# Nanobody design against an XRE family transcriptional regulator

The target was an XRE family transcriptional regulator from Bacillaceae.

Target sequence: MENTLDLKKDMHNIYIKAKKECNYNASRYLQMISTNESPVTIARKLTISNTPTEGFTKLWEMGRLDLTVEALIYENEEYHKFFTEEELYFIKNKLSKYSYL

Starting nanobody, numbered sequentially along the chain: QVQLVESGGGLVQAGGSLRLSCAASGSISSTNQQGWYRQAPGKQRELVATISSSGYTNYADSVKGRFTISRDNAKNTVYLQMNSLKPEDTAVYYCRHITYTRSGAEEYWGQGTQVTVSS

This is the structural model for those sequences.
């Protein structure tokens, strides 16, 4: 319970940073994270996909993959317990393919 | 820490081709993202193309099908092959290098190379 609130706060923080530092207003992302849906469920939807989201691609083009949900999960071990080993491998592999890693 | 030197710019007639090169030197991470931006007089700098260290690419809509970005990791060099050039491609072309650290992204730029496309 406590870690899921931290995850929600961190997901909101990367929205704020993308808007402030990149002039990128990810309004659809903000709508998703502002619902009553679990932040873990939202994070899984955004990260576990063979096709990168528009938001991921935009941040890649801007050189700010550090502001993706993929990077947030990868860099913060306390969130790894919400994902399977296969899902974590998938996230790591995506980050590596786009030169974050 | 990373120094970038662009080359290959010049004057070319519309319909012609040029190949830009960007050589990187210094403390170069084995994983990095490279790209080309351009800036025409009185306009903002805009993305042209980007490439990951594993070879994934993306292009601005205005150059798709005409420009190709590639890299030679052994030489720490990225290339932009520009075909079917148009007068609107006239700009200073800048190389960009991005490396990610624990504290975020580190960004480096070259000095630029002029490309002029005459009608």
């Amino acid at each position: 319970m406590e870690n899921t609130l931290d995850l929600k706060k961190d997901m909101h923080n990367i929205y704020i940073k993308a808007k402030k530092e990149c002039n990128y207003n990810a309004s659809r992302y903000l709508q998703m994270i502002s619902t009553n849906e679990s932040p873990v469920t939202i994070a899984r939807k955004l990260t576990i996909s063979n096709t990168p989201t528009e938001g991921f691609t935009k941040l890649w083009e801007m050189g700010r993959l550090d502001l993706t949900v993929e990077a947030l999960i990868y860099e913060n071990e306390e969130y790894h317990k919400f994902f399977t080993e296969e899902e974590l491998y998938f996230i790591k592999n995506k980050l590596s393919k786009y030169s974050y890693l | 820490q990373v120094q970038l030197v662009e080359s290959g710019g010049g004057l070319v007639q519309a319909g012609g081709s040029l190949r830009l090169s960007c050589a990187a030197s210094g403390s170069i991470s084995s994983t990095n993202q490279q790209g080309w931006y351009r800036q025409a007089p009185g306009k903002q700098r805009e993305l042209v193309a980007t490439i990951s260290s594993s070879g994934y690419t993306n292009y601005a809509d205005s150059v798709k099908g005409r420009f190709t970005i590639s890299r030679d990791n052994a030489k720490n060099t990225v290339y932009l092959q520009m075909n079917s050039l148009k007068p609107e491609d006239t700009a200073v072309y800048y190389c960009r290098h991005i490396t990610y650290t624990r504290s975020g992204a580190e960004e480096y730029w070259g000095q630029g190379t002029q490309v002029t496309v005459s009608s």

Every structure and every verdict on binding here came from computation, not from measurement.

## CDR2 and binder Y100 in CDR3

The first step was I51L, at a CDR2 isoleucine that only grazed target W60. Predicted affinity fell sharply against the starting design, which remained the reference. The variant could not be placed on the target with confidence. So slight a contact does not explain this, though the isoleucine may have supported the shape of CDR2.

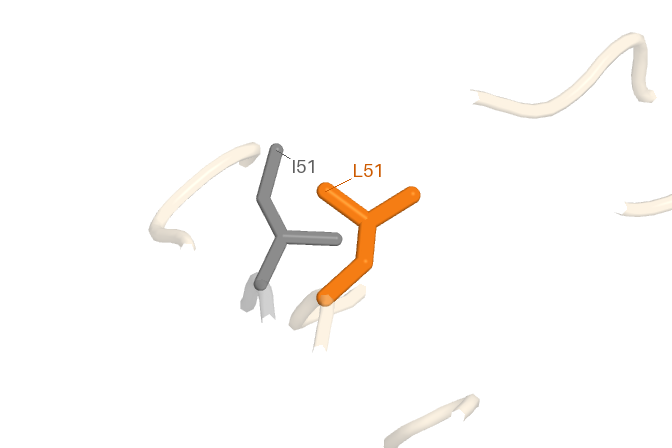
I51L, with no target residue near enough to draw; close-ups show the old side chain in gray, the new one in orange and target residues in blue. Dashes in these pictures mark polar contacts in a single prediction; the text counts only contacts that most of the models share.

Y56M replaced a CDR2 tyrosine that lay against target K97 and Y98. Computed binding went up, and this design became the reference. Methionine kept both neighbours and also reached target W60, which suggested that a slimmer nonpolar side chain fitted this aromatic patch more easily than a rigid ring.

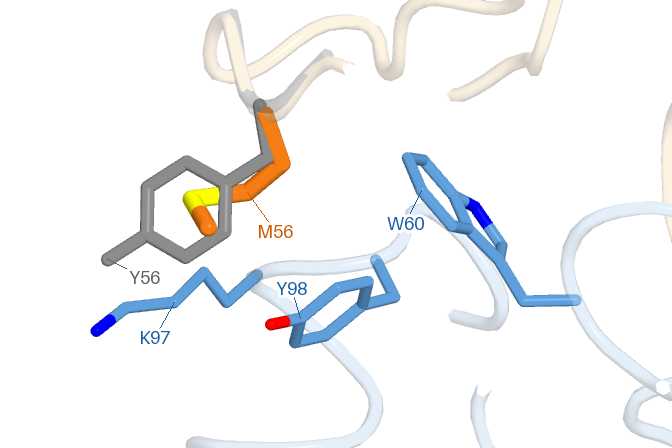
Y56M beside target W60, K97 and Y98.

In CDR3, Y100K changed a binder tyrosine that hydrogen-bonded to the backbone of target G63, R64 and L65 and rested against those residues, as well as the target's S99 and Y100. The predicted effect was strongly negative. No reliable binding mode emerged, probably because a flexible, charged lysine could not reproduce the broad ring and its hydroxyl.

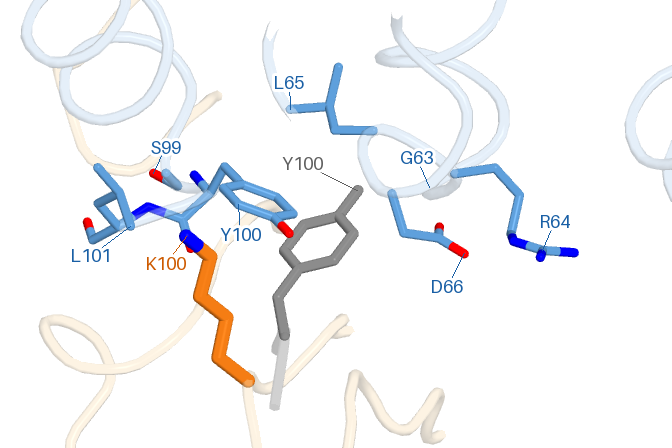
Binder Y100K with target G63 to D66 and S99 to L101.

Back in CDR2, S52F altered a serine that hydrogen-bonded to the backbone of target K97 and touched Y98. The change was expected to hurt. Phenylalanine met target W60 and S99 instead, and binder N32 gained a bond to the backbone of target Y100. However, binder Q33 lost its packing and backbone bond with target W60, and binder Y37 lost its bond to the backbone of target E61. The ring seemed too bulky to fit without disturbing its neighbours.

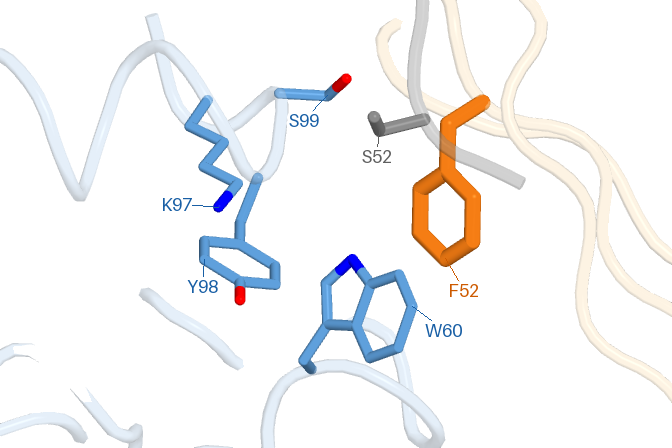
S52F among target W60, K97, Y98 and S99.

The next step, T57I, concerned a binder threonine in only marginal contact with target W60. Computed binding went down steeply. Isoleucine was just as marginal, and although binder S52 gained a hydrogen bond to target S99, it no longer packed against Y98, while binder Q33 and T50 stopped packing against target W60. The effect looked indirect, perhaps a change in how CDR2 sat.

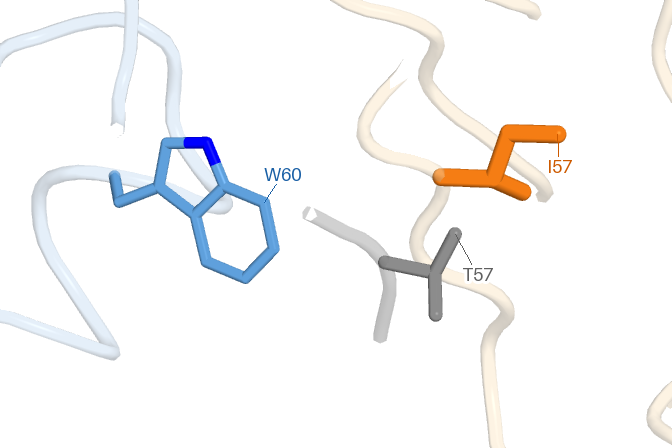
Binder T57I near target W60.

M56R exchanged the methionine lying across target W60, K97 and Y98 for arginine. Predicted affinity fell a long way, and the complex had no dependable pose. A positive charge beside target K97, on an otherwise aromatic patch, was a plausible cause.

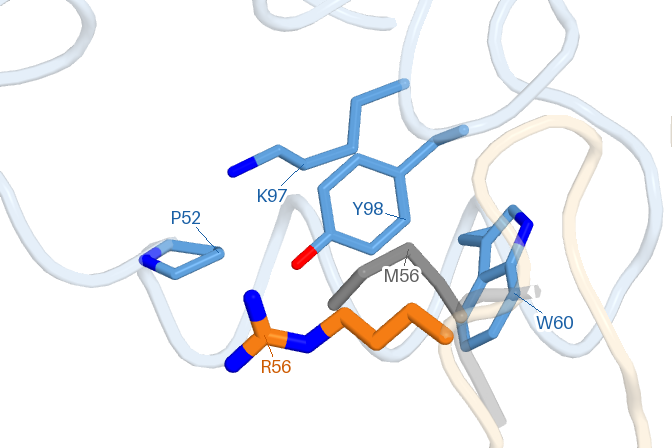
M56R with target P52, W60, K97 and Y98.

N58K replaced a CDR2 asparagine that leaned on target W60 and hydrogen-bonded to E61. This was expected to hurt badly. The nanobody shifted, with the lysine forming a salt bridge to target D10 and a hydrogen bond to Y79, and binder S53 lost a bond to target S99. Lysine might have seemed a natural partner for target E61, but the site apparently suited a short, neutral amide better.

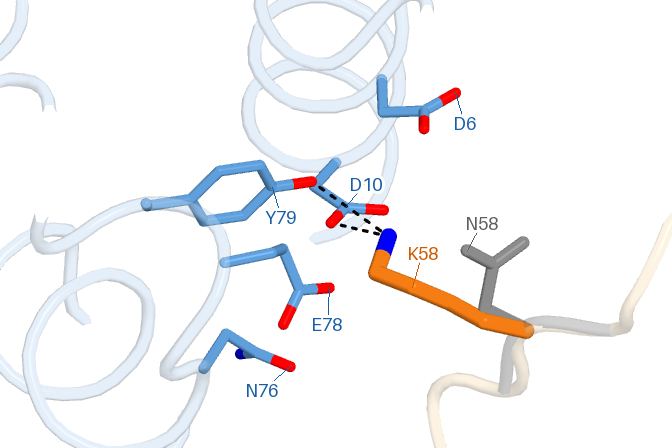
N58K with target D6, D10, N76, E78 and Y79.

## Paired positions across the binding face

One step combined S53I and A105T. Binder S53 hydrogen-bonded to target S99 through both backbone and side chain, while A105 in CDR3 only brushed target G63, R64 and D66. Computed binding went far down, leaving no trustworthy placement. Losing the serine hydroxyl and adding a branched side chain at 105 could each have mattered, and the pair did not separate them.

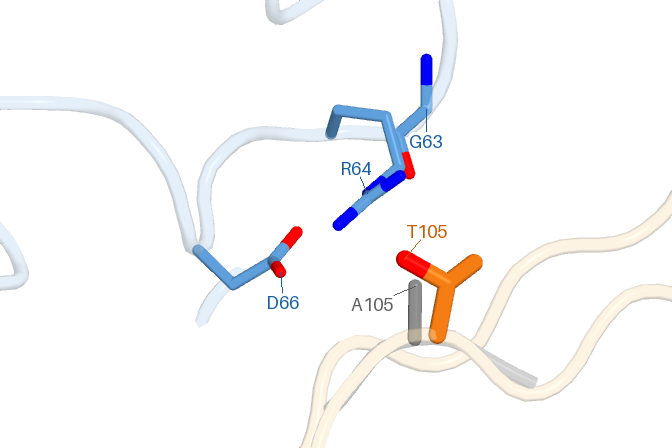
A105T near target G63, R64 and D66.

S53D came with Y100F, changing the serine bonded to target S99 and the binder tyrosine bonded to the backbone of target G63 to L65. The predicted effect was heavily negative. Again the nanobody had no well-defined pose. Phenylalanine lacks the hydroxyl for side-chain hydrogen bonds, and aspartate put a charge at a neutral polar contact, so either could have been responsible.

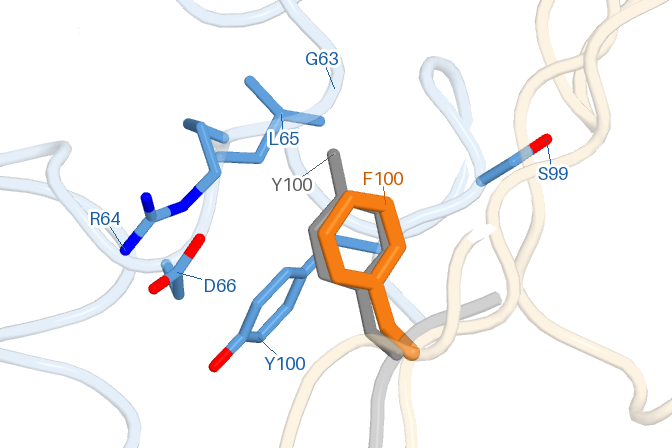
Binder Y100F with target G63 to D66, S99 and Y100.

S54H and R96E were made together. Binder S54 touched target K97 and bonded to its backbone, and binder R96 bonded to the backbone of target M62. Predicted affinity fell severely, with no convincing complex to inspect. Glutamate cannot donate a hydrogen bond to a carbonyl as arginine does, and histidine may have crowded the serine's site, but their shares remained unknown.

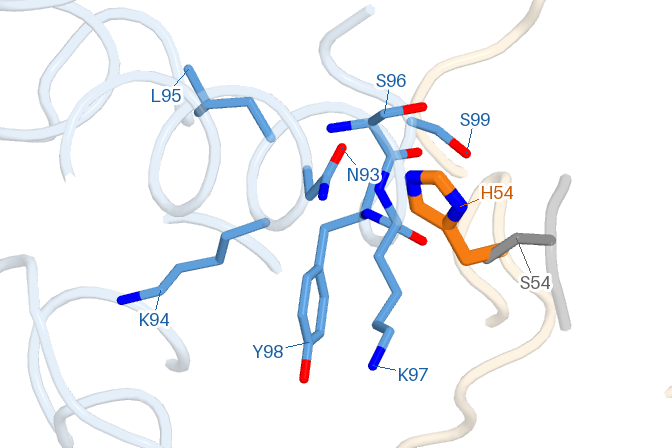
S54H alongside target N93 to S99.

S53T with N58R altered the serine paired with target S99 and the asparagine contacting target W60 and E61. The pair was expected to hurt greatly. Its pose was too uncertain to assign contacts. The result echoed the earlier lysine in suggesting that long cations fitted poorly at 58, although threonine's extra methyl could also have contributed.

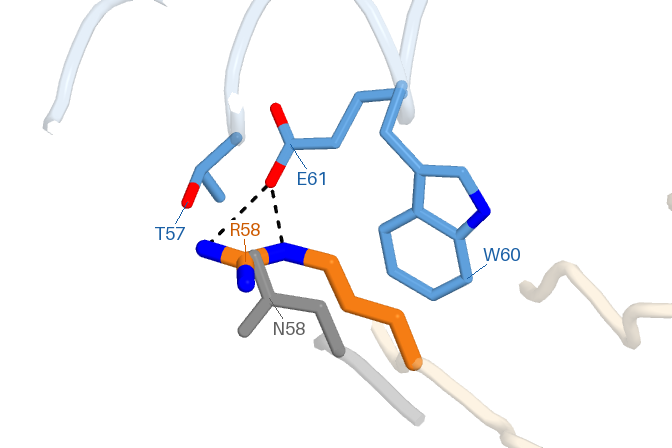
N58R beside target T57, W60 and E61.

N32P in CDR1 was coupled with T50I in CDR2. The asparagine's backbone had hydrogen-bonded to target S99, and the threonine had rested against target W60. Predicted affinity rose, and both changes joined M56 in the reference. Isoleucine packed against target E61 as well as W60, whereas proline only skimmed S99 in this model. Broader nonpolar contact and a stiffer CDR1 were both reasonable explanations, and neither change was tested alone.

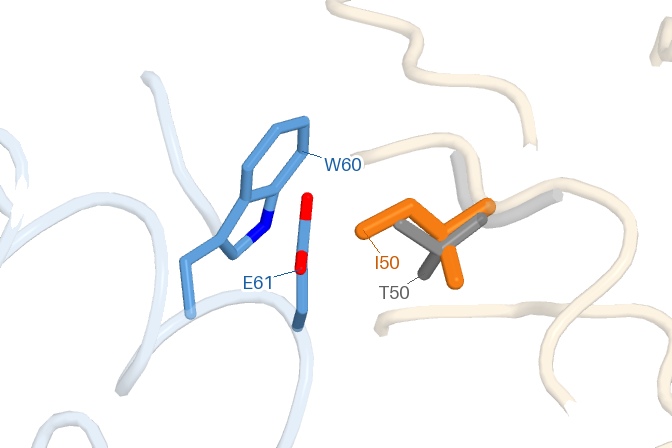
T50I beside target W60 and E61.

## The CDR3 edge and CDR1

A105V enlarged the CDR3 alanine, which now made only glancing contact with target G63 and D66. The predicted effect was large and negative. Valine packed against target R64, and target S99 gained packing from binder P32 and a bond from the backbone of binder S54. Meanwhile binder T31 lost both its packing and its hydrogen bond with target L101, and binder S52 lost its bond to the backbone of target K97. Making room for the branched side chain may have cost these contacts elsewhere.

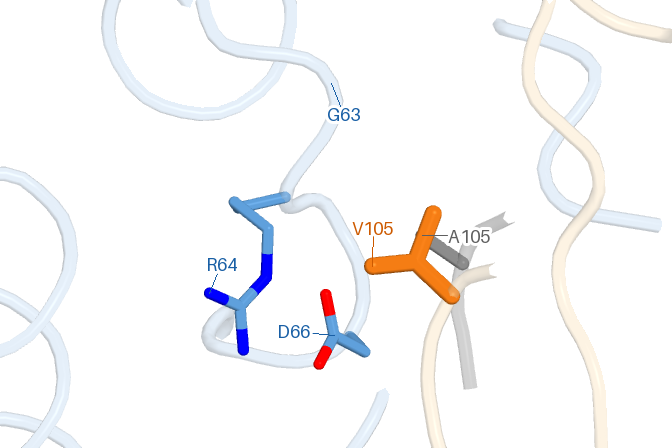
A105V with target G63, R64 and D66.

A105P put proline in place of the same lightly engaged alanine. Computed binding went up, and the change was carried into the reference. Proline lay against both R64 and D66 of the target. Its compact ring probably added contact while restraining CDR3 in a suitable shape; given valine's result, touching R64 was not sufficient.

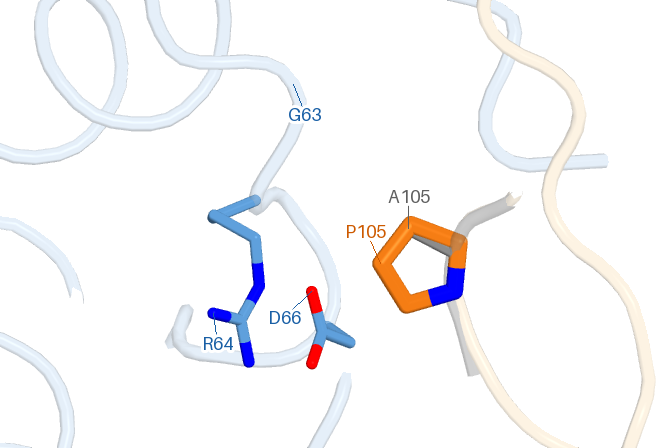
A105P with target G63, R64 and D66.

P32A removed the CDR1 proline, whose backbone hydrogen-bonded to target S99 in the current reference. Predicted affinity fell. Alanine still touched S99 but lacked the bond, consistent with proline holding the backbone in a useful orientation. This favored proline over alanine without settling how much it had offered over the original asparagine.

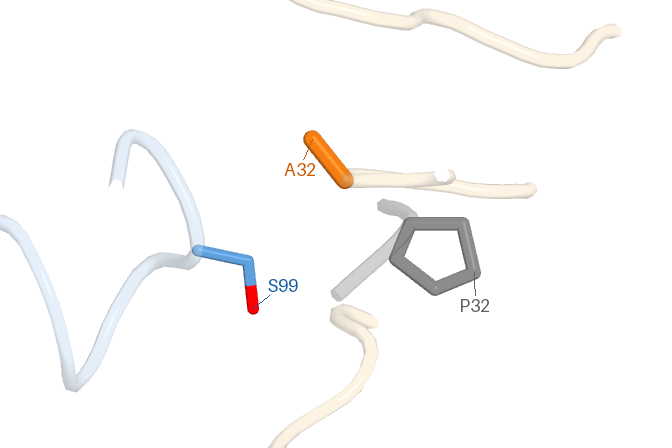
P32A next to target S99.

Y100E returned to the binder tyrosine that bonded to the backbone of target G63 to L65 and also lay against target S99 and Y100. Computed binding went down drastically, and no credible pose was found. Glutamate offers neither an aromatic face nor a side-chain donor. Since lysine had fared similarly, the loss of tyrosine seemed more important than the sign of the charge.

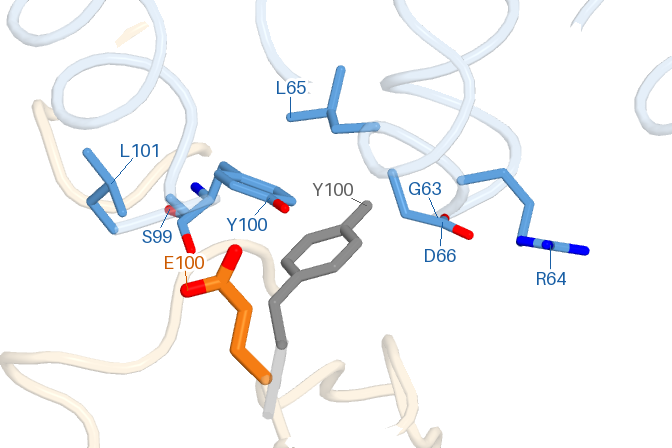
Binder Y100E with target G63 to D66 and S99 to L101.

P105L swapped the proline resting on target R64 and D66 for leucine. The change was expected to hurt severely. The pose moved and leucine found no consistent partner. Binder Y37 and R96 lost their bonds to the backbone of target E61 and M62, respectively, and binder I98 came away from target G63. As with valine, a larger branched side chain appeared hard to accommodate.

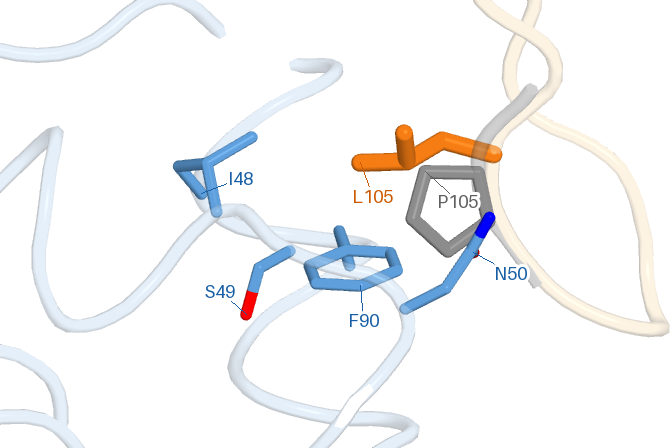
P105L with target I48, S49, N50 and F90.

## Contacts with the target's C-terminal stretch

T31M and S54D changed two hydroxyl-bearing residues. Binder T31 touched target L101 and bonded to its backbone, and binder S54 did the same with target K97. The predicted effect was negative. Both replacements kept the packing but lost the hydrogen bonds, which suggested that the small donors were useful, though the cost could not be assigned to either one.

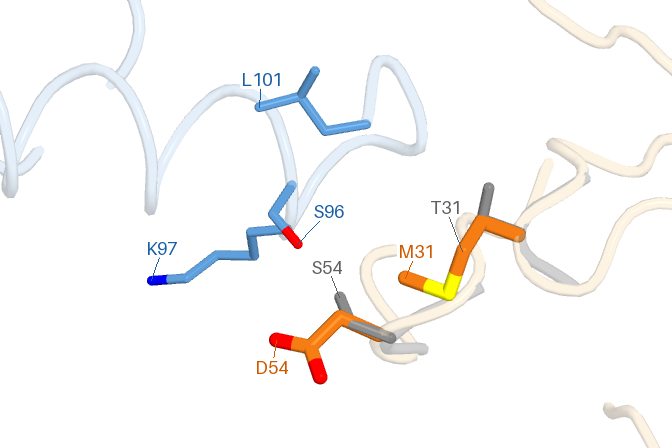
T31M and S54D with target S96, K97 and L101.

M56A shortened the methionine spanning target W60, K97 and Y98. Computed binding was essentially unchanged, and the reference kept methionine. Alanine gave up target K97 but still met W60 and Y98. The earlier gain at this position therefore probably owed more to removing tyrosine's bulk and meeting W60 than to methionine's length.

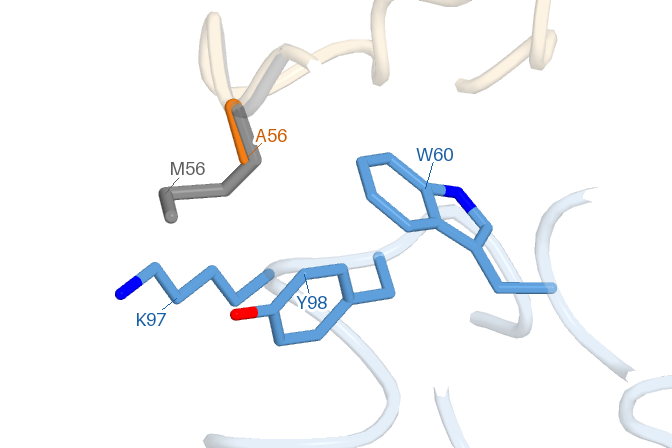
M56A beside target W60, K97 and Y98.

## The interface as a whole

The best design carried N32P, T50I, Y56M and A105P. Its predicted affinity was far above that of the starting nanobody, and its interface was modelled with confidence.

Final sequence: QVQLVESGGGLVQAGGSLRLSCAASGSISSTPQQGWYRQAPGKQRELVAIISSSGMTNYADSVKGRFTISRDNAKNTVYLQMNSLKPEDTAVYYCRHITYTRSGPEEYWGQGTQVTVSS

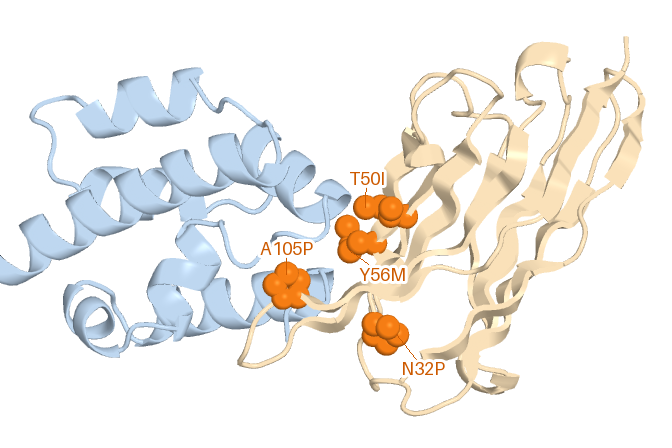
The final complex, with the target in pale blue, the nanobody in pale orange and side chains that differ from the start as orange spheres.

The predictions favored a binder that covered target W60 and Y98 with modestly sized side chains while hydrogen-bonding to the nearby backbone. On the binder, that meant methionine or alanine at 56, neutral asparagine at 58, and isoleucine at 50, introduced together with proline at 32. Binder Y100 appeared central, with its ring spanning two target loops and its hydroxyl available to the backbone. Small hydroxyl side chains at binder 31, 52, 53 and 54 suited the target stretch from K97 to L101, and proline was preferred over alanine at both 32 and 105. Binder Q33, Y37, L47, R96 and I98 completed the contact with target W60 to G63, although none was changed on its own.

The predictions argued against charged residues at binder 100, long cations at 56 or 58, a bulky ring at 52, and valine or leucine at 105. They also favored keeping binder I51 and T57, where modest changes carried a large computed cost even though neither residue made much contact with the target.